Target, an SH3 domain-containing protein from Actinomycetes: MAGSRVSRKVLRTVGMSLAAVGLAAGANLVTATAGSAAAAISCSGWGHSNKDAGEGYSKGTYALKTGPYAACGNVGGGQTYSGTHLYYHCYVINDYGNSWTYARIDGSSAAGWFSDDNLDDGGALAPC

Starting nanobody, numbered sequentially along its chain: EVQLVESGGGLVQAGGSLRLSCVASGIDIGNDLLAWYRQPPGNERDWVATIGGGRTVYADSVKGRFTVSRDNAKNTLYLQMNSLEPEDTATYYCWDKAYDIWGQGTLVTVSS

This is the structural model for those sequences.
Amino acid sequence: MAGSRVSRKVLRTVGMSLAAVGLAAGANLVTATAGSAAAAISCSGWGHSNKDAGEGYSKGTYALKTGPYAACGNVGGGQTYSGTHLYYHCYVINDYGNSWTYARIDGSSAAGWFSDDNLDDGGALAPC
Amino acid sequence: EVQLVESGGGLVQAGGSLRLSCVASGIDIGNDLLAWYRQPPGNERDWVATIGGGRTVYADSVKGRFTVSRDNAKNTLYLQMNSLEPEDTATYYCWDKAYDIWGQGTLVTVSS
């Protein structure tokens, strides 16, 4: 059916409809897995390991996140700018069907989740 | 309308080979990150392989037996599966990461 992707979907509505603008972020925040509810995003507990020798560059001013959602907190020292170089570890598909890469900023110990939409090459090739 | 359509599945004996195709329509797959996933009966969907960024990566369980490739002129992603084992029995799906779209799947059954 033409519904959402495997991911998403997720079904759907975010518990934080207020983040309608974060809705653009949150629009990818709506979806479908076992146990998913819009209010049930988790910013912790997402497993990761260094499975990918890939690397890429941030498209702009963004931040590494503590979990694979725009609503999660920022990792300290994890701010990027256009051209910031990142080493990729692996990706997840979040409960809204959006893919996020766990990555480390080159020259830094800062590591966290980064939206694949904000990476010049679309992010890691191997899932976590 | 954007679609990915897998084909080439079927019944094969262990040790045999199959080649799966994933034809895209409505988009140009170009240099997209494209992946194969599979869902064994009664189980969750598992990652198989990804091609993109000039590289190809494989799950450990298929490395050395499966080869992913693409033919941009035919707008098609391929999965060559050799030395098939009964554990490879699954519905195989292709995924275009940039568009977050999946095909409907093609069933591969490997008999012992």
């Amino acid at each position: 059916m033409a519904g959402s992707r495997v991911s998403r979907k997720v079904l759907r509505t975010v518990g934080m409809s207020l983040a309608a603008v974060g809705l653009a972020a949150g629009a990818n925040l709506v979806t479908a897995t076992a146990g998913s509810a819009a209010a049930a995003i988790s910013c912790s507990g997402w497993g990761h390991s260094n499975k990918d020798a890939g690397e890429g560059y941030s498209k702009g001013t963004y931040a590494l996140k503590t979990g694979p959602y725009a609503a999660c907190g920022n990792v300290g020292g994890g701010q990027t700018y256009s051209g910031t170089h990142l080493y990729y570890h692996c990706y997840v598909i979040n409960d809204y069907g959006n893919s996020w890469t766990y990555a480390r900023i080159d020259g830094s110990s800062a590591a966290g989740w980064f939206s694949d939409d904000n990476l010049d090459d679309g992010g890691a090739l191997a899932p976590c | 309308e954007v679609q990915l359509v897998e084909s080439g599945g079927g019944l094969v004996q262990a040790g045999g080979s199959l080649r799966l195709s994933c034809v895209a329509s409505g988009i140009d797959i170009g240099n997209d990150l494209l992946a194969w996933y599979r869902q064994p009966p009664g189980n969750e969907r598992d990652w198989v392989a990804t091609i993109g960024g000039g590289r190809t990566v494989y799950a450990d369980s298929v490395k050395g037996r499966f080869t992913v490739s693409r033919d941009n002129a035919k707008n098609t992603l391929y999965l060559q599966m050799n030395s098939l084992e009964p554990e490879d029995t699954a519905t195989y799906y292709c995924w275009d990461k940039a568009y977050d779209i999946w095909g409907q799947g093609t069933l591969v059954t490997v008999s012992s």

All structures and binding outcomes here are computed predictions, with no measured affinities behind them.

## Variant 1: Leu33 and Thr50

Proline in place of the binder's Leu33 (CDR1) and valine in place of Thr50 (CDR2) gave a large predicted loss. Both original residues had packed against target Leu125, and Thr50 had hydrogen-bonded to its backbone. Valine lacks that hydroxyl and proline constrains the chain, so either could explain why the complex no longer modelled reliably. The starting design remained the template.

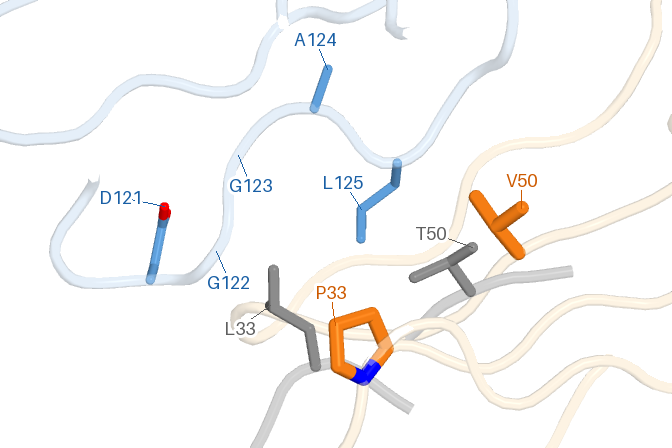
Proline at 33 and valine at 50 near target Asp121 to Leu125, with old side chains gray, new ones orange and target residues blue. Dashes in these pictures mark polar contacts in a single prediction; the text follows the consensus of the predictions, so the two can differ.

## Variant 2: Gly53

With asparagine in place of Gly53 in CDR2, predicted affinity increased greatly. Glycine had made no lasting contact, whereas asparagine hydrogen-bonded to the backbone of target Asp121, plausibly anchoring the loop. The binder shifted, its Lys97 gaining a bond to target Ser99 while contacts with target Gly122 and Tyr91 were lost. This variant became the template.

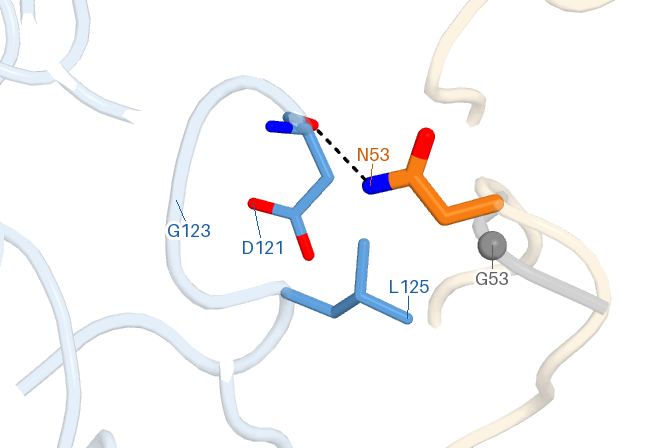
Asparagine at 53 with target Asp121, Gly123 and Leu125.

## Variant 3: Arg55

Glycine in place of Arg55 in CDR2 sharply decreased predicted affinity. Arginine had formed a salt bridge with target Asp52 and lain against target Leu125. Glycine offers neither charge nor packing surface, a likely reason why no dependable binding mode emerged.

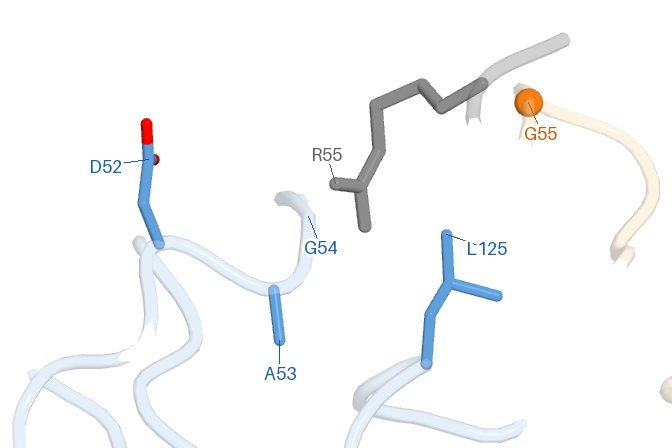
Glycine at 55 with target Asp52, Ala53, Gly54 and Leu125.

## Variant 4: Leu33 and Tyr99

Phenylalanine in place of Leu33, together with histidine in place of the binder's Tyr99 (CDR3), produced a predicted gain. Leucine had touched target Leu125; in the adjusted pose, the larger ring also reached target Tyr91. Neither residue at 99 contacted the target steadily. Neither substitution could be credited alone, and both entered the template.

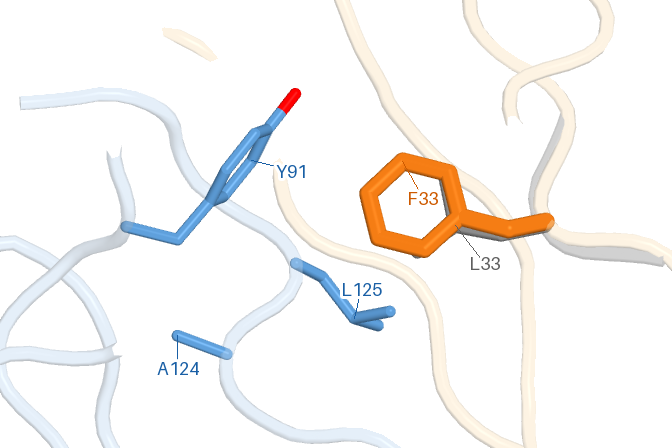
Phenylalanine at 33 with target Tyr91, Ala124 and Leu125, the old binder superimposed on the new pose.

## Variant 5: Arg55

A large predicted loss followed from asparagine in place of Arg55. The short, neutral amide could not reproduce the salt bridge to target Asp52 and offered less surface to target Leu125. The binder's placement became uncertain, suggesting that polarity alone was insufficient here.

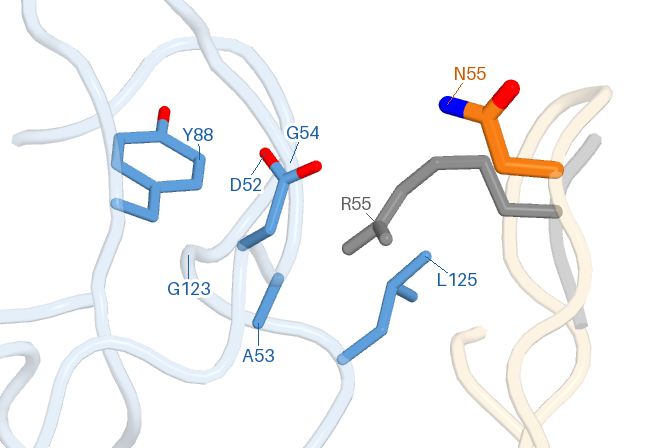
Asparagine at 55 with target Asp52, Tyr88, Gly123 and Leu125.

## Variant 6: Phe33 and Asp100

Predicted affinity fell steeply with tryptophan in place of Phe33 and proline in place of Asp100 (CDR3). Tryptophan kept contact with target Leu125 and bonded to the backbone of target Gly123 and Ala124, but left target Tyr91. Proline only grazed the target, where aspartate had held no steady contact. The binder moved and its Lys97 lost target Ser99. Ring bulk or a stiffened CDR3 may have outweighed the new bonds.

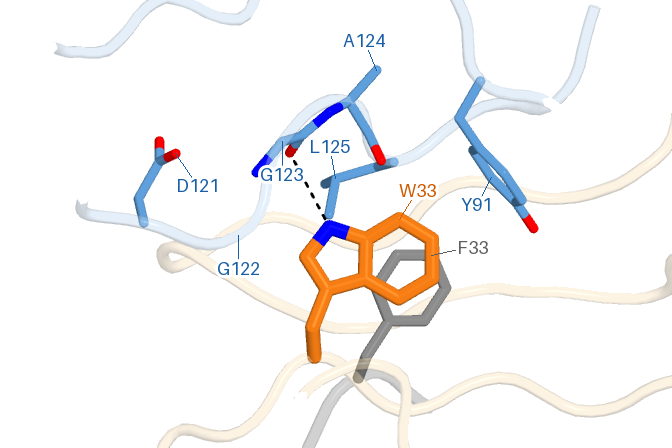
Tryptophan at 33 with target Tyr91 and Asp121 to Leu125.

## Variant 7: Trp95

Valine in place of Trp95, at the base of CDR3, caused a large predicted loss. The complex could not be modelled with confidence, although tryptophan had only brushed target Tyr91 in the template. So light a contact did not explain the result; the indole may have supported the binder's own binding surface.

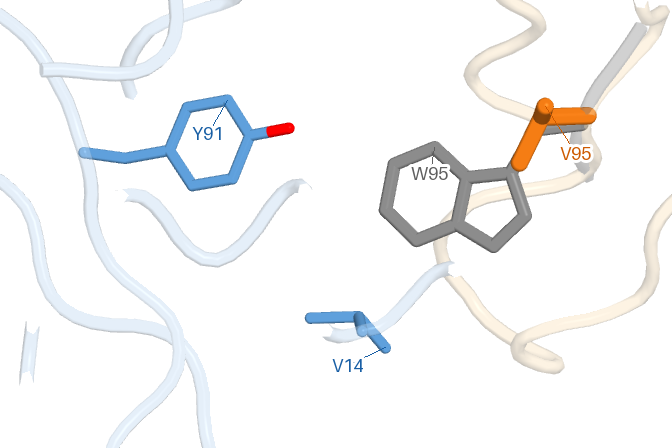
Valine at 95, overlaid on the earlier pose, with target Val14 and Tyr91.

## Variant 8: Lys97

Aspartate in place of Lys97 in CDR3 lowered predicted affinity substantially. Lysine had hydrogen-bonded to target Ser99 and formed a salt bridge with target Asp116. Aspartate paired with target Arg8 instead, in a displaced pose where the binder's Asn53 no longer packed on target Asp121. The reversed charge was probably unsuited to the acidic site that lysine had occupied.

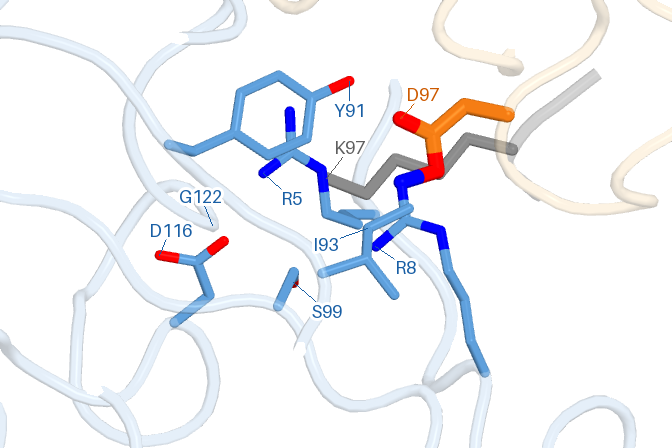
Aspartate at 97 with target Arg8, Ser99, Asp116 and nearby residues.

## Variant 9: Gly52

Serine in place of the binder's Gly52 (CDR2) left predicted affinity essentially unchanged. Serine packed against target Leu125, which glycine had scarcely reached, but the pose moved and neighboring Asn53 lost its hold on target Asp121. The two effects may have cancelled, and the template kept glycine.

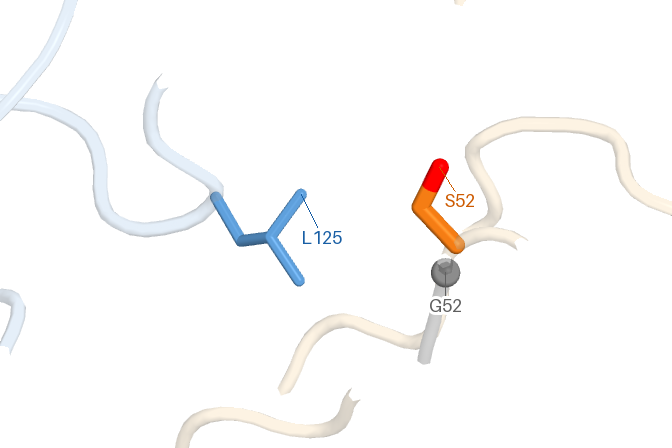
Serine at 52 beside target Leu125.

## Variant 10: Phe33 and Gly52

Tyrosine in place of Phe33, combined with isoleucine in place of Gly52, brought a large predicted loss and no trustworthy pose. Phenylalanine had rested against target Tyr91 and Leu125, with glycine just touching the latter. A hydroxyl in that hydrophobic contact, or a β-branched residue in the CDR2 loop, could have been responsible.

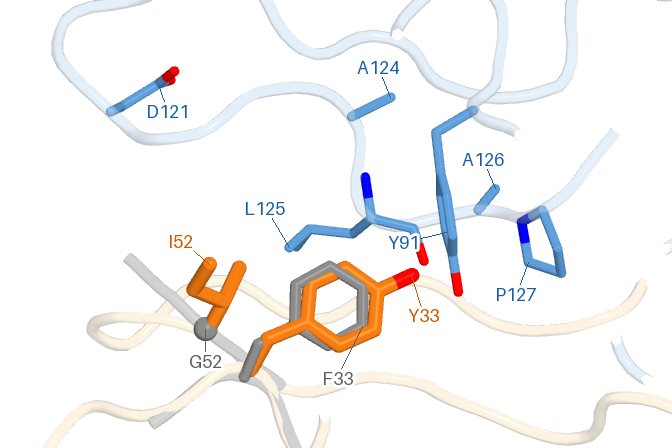
Tyrosine at 33 and isoleucine at 52, overlaid on the earlier pose, near target Tyr91, Asp121 and Ala124 to Pro127.

## Variant 11: Phe33

Predicted affinity held about level with leucine in place of Phe33. Leucine kept target Leu125 and exchanged target Tyr91 for Gly122, while the binder's Tyr37 and Trp95 picked up Tyr91 as the pose adjusted. An aromatic ring thus seemed dispensable, so the gain in variant 4 could not simply be assigned to it. Phenylalanine stayed in the template.

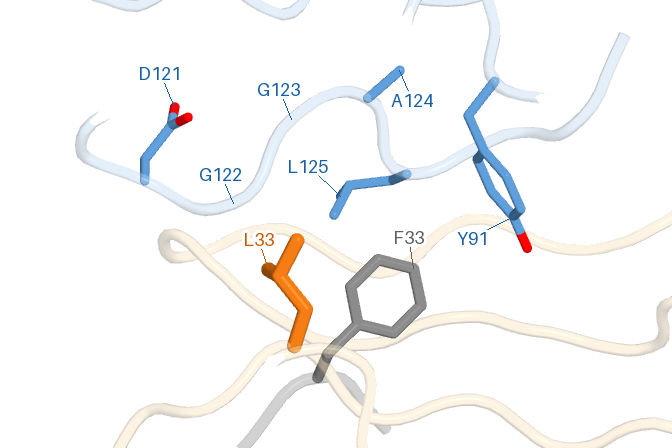
Leucine at 33 with target Tyr91 and Asp121 to Leu125.

## Variant 12: Phe33 and Val57

Tryptophan in place of Phe33 and isoleucine in place of Val57 (CDR2) decreased predicted affinity greatly. Both original residues had flanked target Leu125, with valine also touching target Ala126. Enlarging them together may have crowded this segment, though the modelled complex was too uncertain to implicate either one.

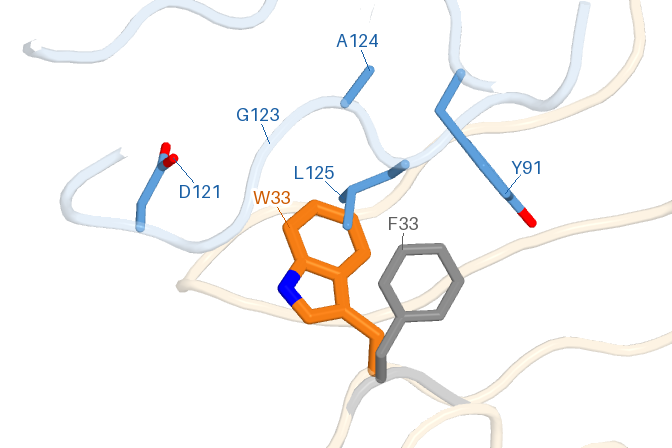
Tryptophan at 33, overlaid on the earlier pose, with target Tyr91, Asp121 and Gly123 to Leu125.

## Variant 13: Arg55

For glutamine in place of Arg55, the predicted loss was large. Glutamine preserved the packing on target Leu125 but not the salt bridge to target Asp52, and hydrogen bonds elsewhere rearranged. Together with the glycine and asparagine results, this pointed to positive charge as a key contribution of the arginine.

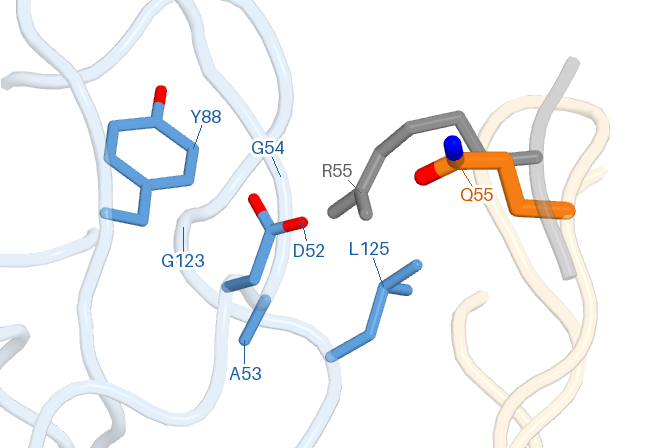
Glutamine at 55 with target Asp52, Tyr88, Gly123 and Leu125.

## Variant 14: Thr50 and Asp100

Methionine in place of Thr50, with histidine in place of Asp100, sharply reduced predicted affinity. Methionine packed on target Tyr91 and Leu125 but gave up threonine's bond to the Leu125 backbone. Histidine added hydrogen bonds to target Asn98 and Asp117, where aspartate had none. Meanwhile the binder's Trp47 slipped off target Ala126 and its Asn53 off target Asp121. The new contacts apparently did not compensate for these losses.

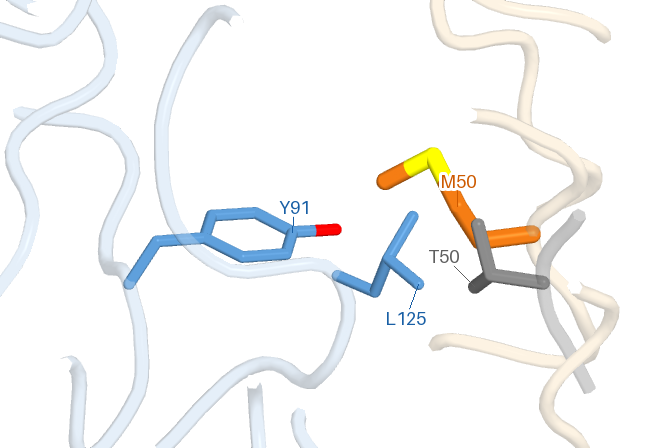
Methionine at 50 with target Tyr91 and Leu125.

## Variant 15: Val57

Asparagine in place of Val57 led to a large predicted loss. It still touched target Leu125, but traded valine's packing on target Ala126 for a hydrogen bond to target Asp52. The binder's Arg55 switched from that aspartate to target Asp121, and its Lys97 lost target Ser99. A polar amide may have suited this hydrophobic spot poorly.

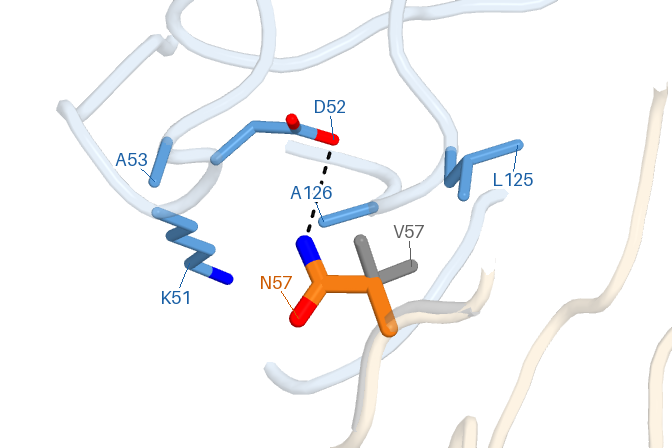
Asparagine at 57 with target Asp52, Leu125 and Ala126, the old binder superimposed on the new pose.

## Variant 16: Lys97

Predicted affinity dropped far below the template's with isoleucine in place of Lys97. The links to target Ser99 and Asp116 disappeared, and in the altered pose isoleucine only skimmed target Lys9, Val10 and Tyr91. Like the aspartate result, this suggested a need for lysine's long reach and charged tip.

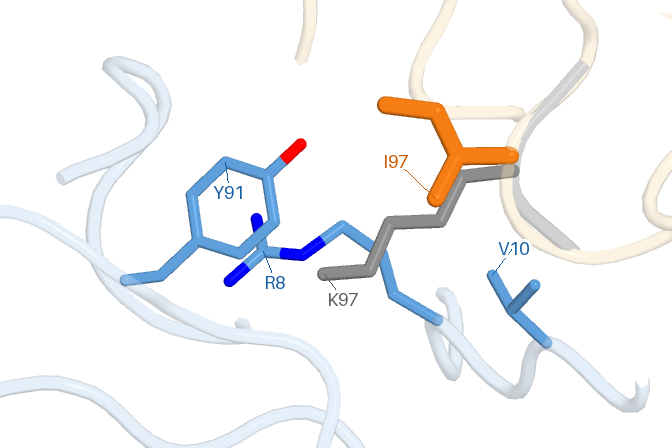
Isoleucine at 97 with target Arg8, Val10 and Tyr91, the old binder superimposed on the new pose.

## Variant 17: Gly52 and Val57

Leucine in place of Gly52 and alanine in place of Val57 increased predicted affinity. Leucine packed against target Leu125, which glycine had hardly touched, while alanine kept that contact and released target Ala126. The binder's Arg55 moved its salt bridge from target Asp52 to Asp121, also taking over the backbone bond and packing that Asn53 had made there. Since a similar salt-bridge switch accompanied a loss in variant 15, better nonpolar packing around Leu125 was a likelier explanation. The pair, whose effects were not separated, joined the template.

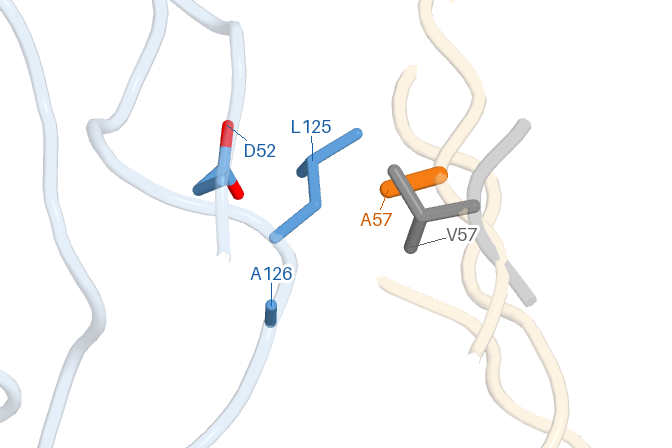
Alanine at 57 with target Asp52, Leu125 and Ala126.

## Variant 18: Thr50 and Thr56

A large predicted loss came with isoleucine in place of both Thr50 and Thr56 in CDR2, and the binder found no convincing position. Thr56 had been marginal to target Leu125, whereas Thr50 had packed on it and bonded to its backbone. Loss of that bond was a plausible cause, although Thr50 was never changed alone.

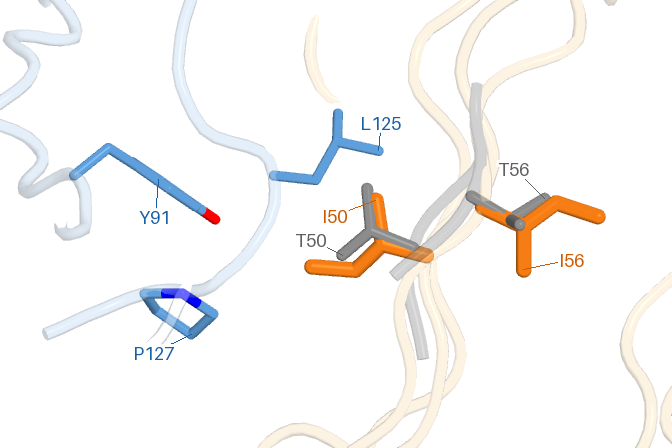
Isoleucines at 50 and 56 with target Tyr91, Leu125 and Pro127.

## Variant 19: Phe33

Valine in place of Phe33 cut predicted affinity heavily. Where phenylalanine had spanned target Tyr91 and Leu125, valine made no persistent contact, and the binder shifted to bring its Lys97 against Tyr91. As leucine had been tolerated earlier, valine was probably too short.

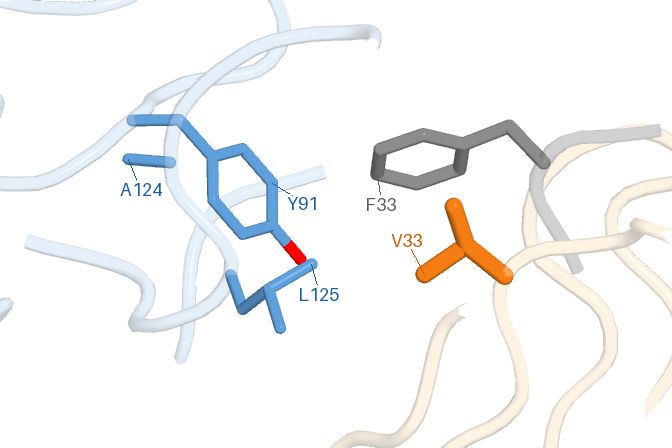
Valine at 33 with target Tyr91, Ala124 and Leu125.

## The final design

Variant 17 was the best overall, with a confidently modelled interface and a large predicted gain over the start. It carried Phe33, Leu52, Asn53, Ala57 and His99.

Final sequence: EVQLVESGGGLVQAGGSLRLSCVASGIDIGNDFLAWYRQPPGNERDWVATILNGRTAYADSVKGRFTVSRDNAKNTLYLQMNSLEPEDTATYYCWDKAHDIWGQGTLVTVSS

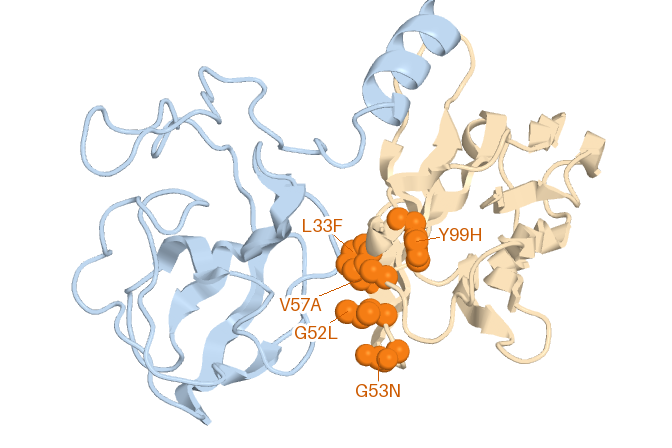
The final complex, with the target pale blue, the binder pale orange and side chains that differ from the start as orange spheres.

The predictions favored a binder built around the target's Asp121 to Pro127 loop, especially Leu125. Binder Phe33, Thr50, Leu52, Arg55 and Ala57 surrounded that leucine, while framework Trp47 covered target Ala126 and Pro127. Nearby, binder Trp95 and Lys97 packed on target Ile93, and framework Trp102 met target Gly15.

Position 33 favored a hydrophobic side chain long enough to reach Leu125, either phenylalanine or leucine, and leucine at 52 worked with a small nonpolar residue at 57. The preferred polar groups were the Thr50 hydroxyl for the Leu125 backbone, Arg55 for a target aspartate, and Lys97 for target Ser99. Asparagine at 53 gave a large predicted gain, although its bond did not persist into the final pose.

The predictions argued against neutral residues at 55, an acidic or hydrophobic residue at 97, valine at 33 or 95, and asparagine at 57. Proline, tyrosine or tryptophan at 33 and nonpolar replacements of Thr50 also fared badly, though only in paired substitutions. New hydrogen bonds or salt bridges did not assure a predicted gain when established contacts were given up.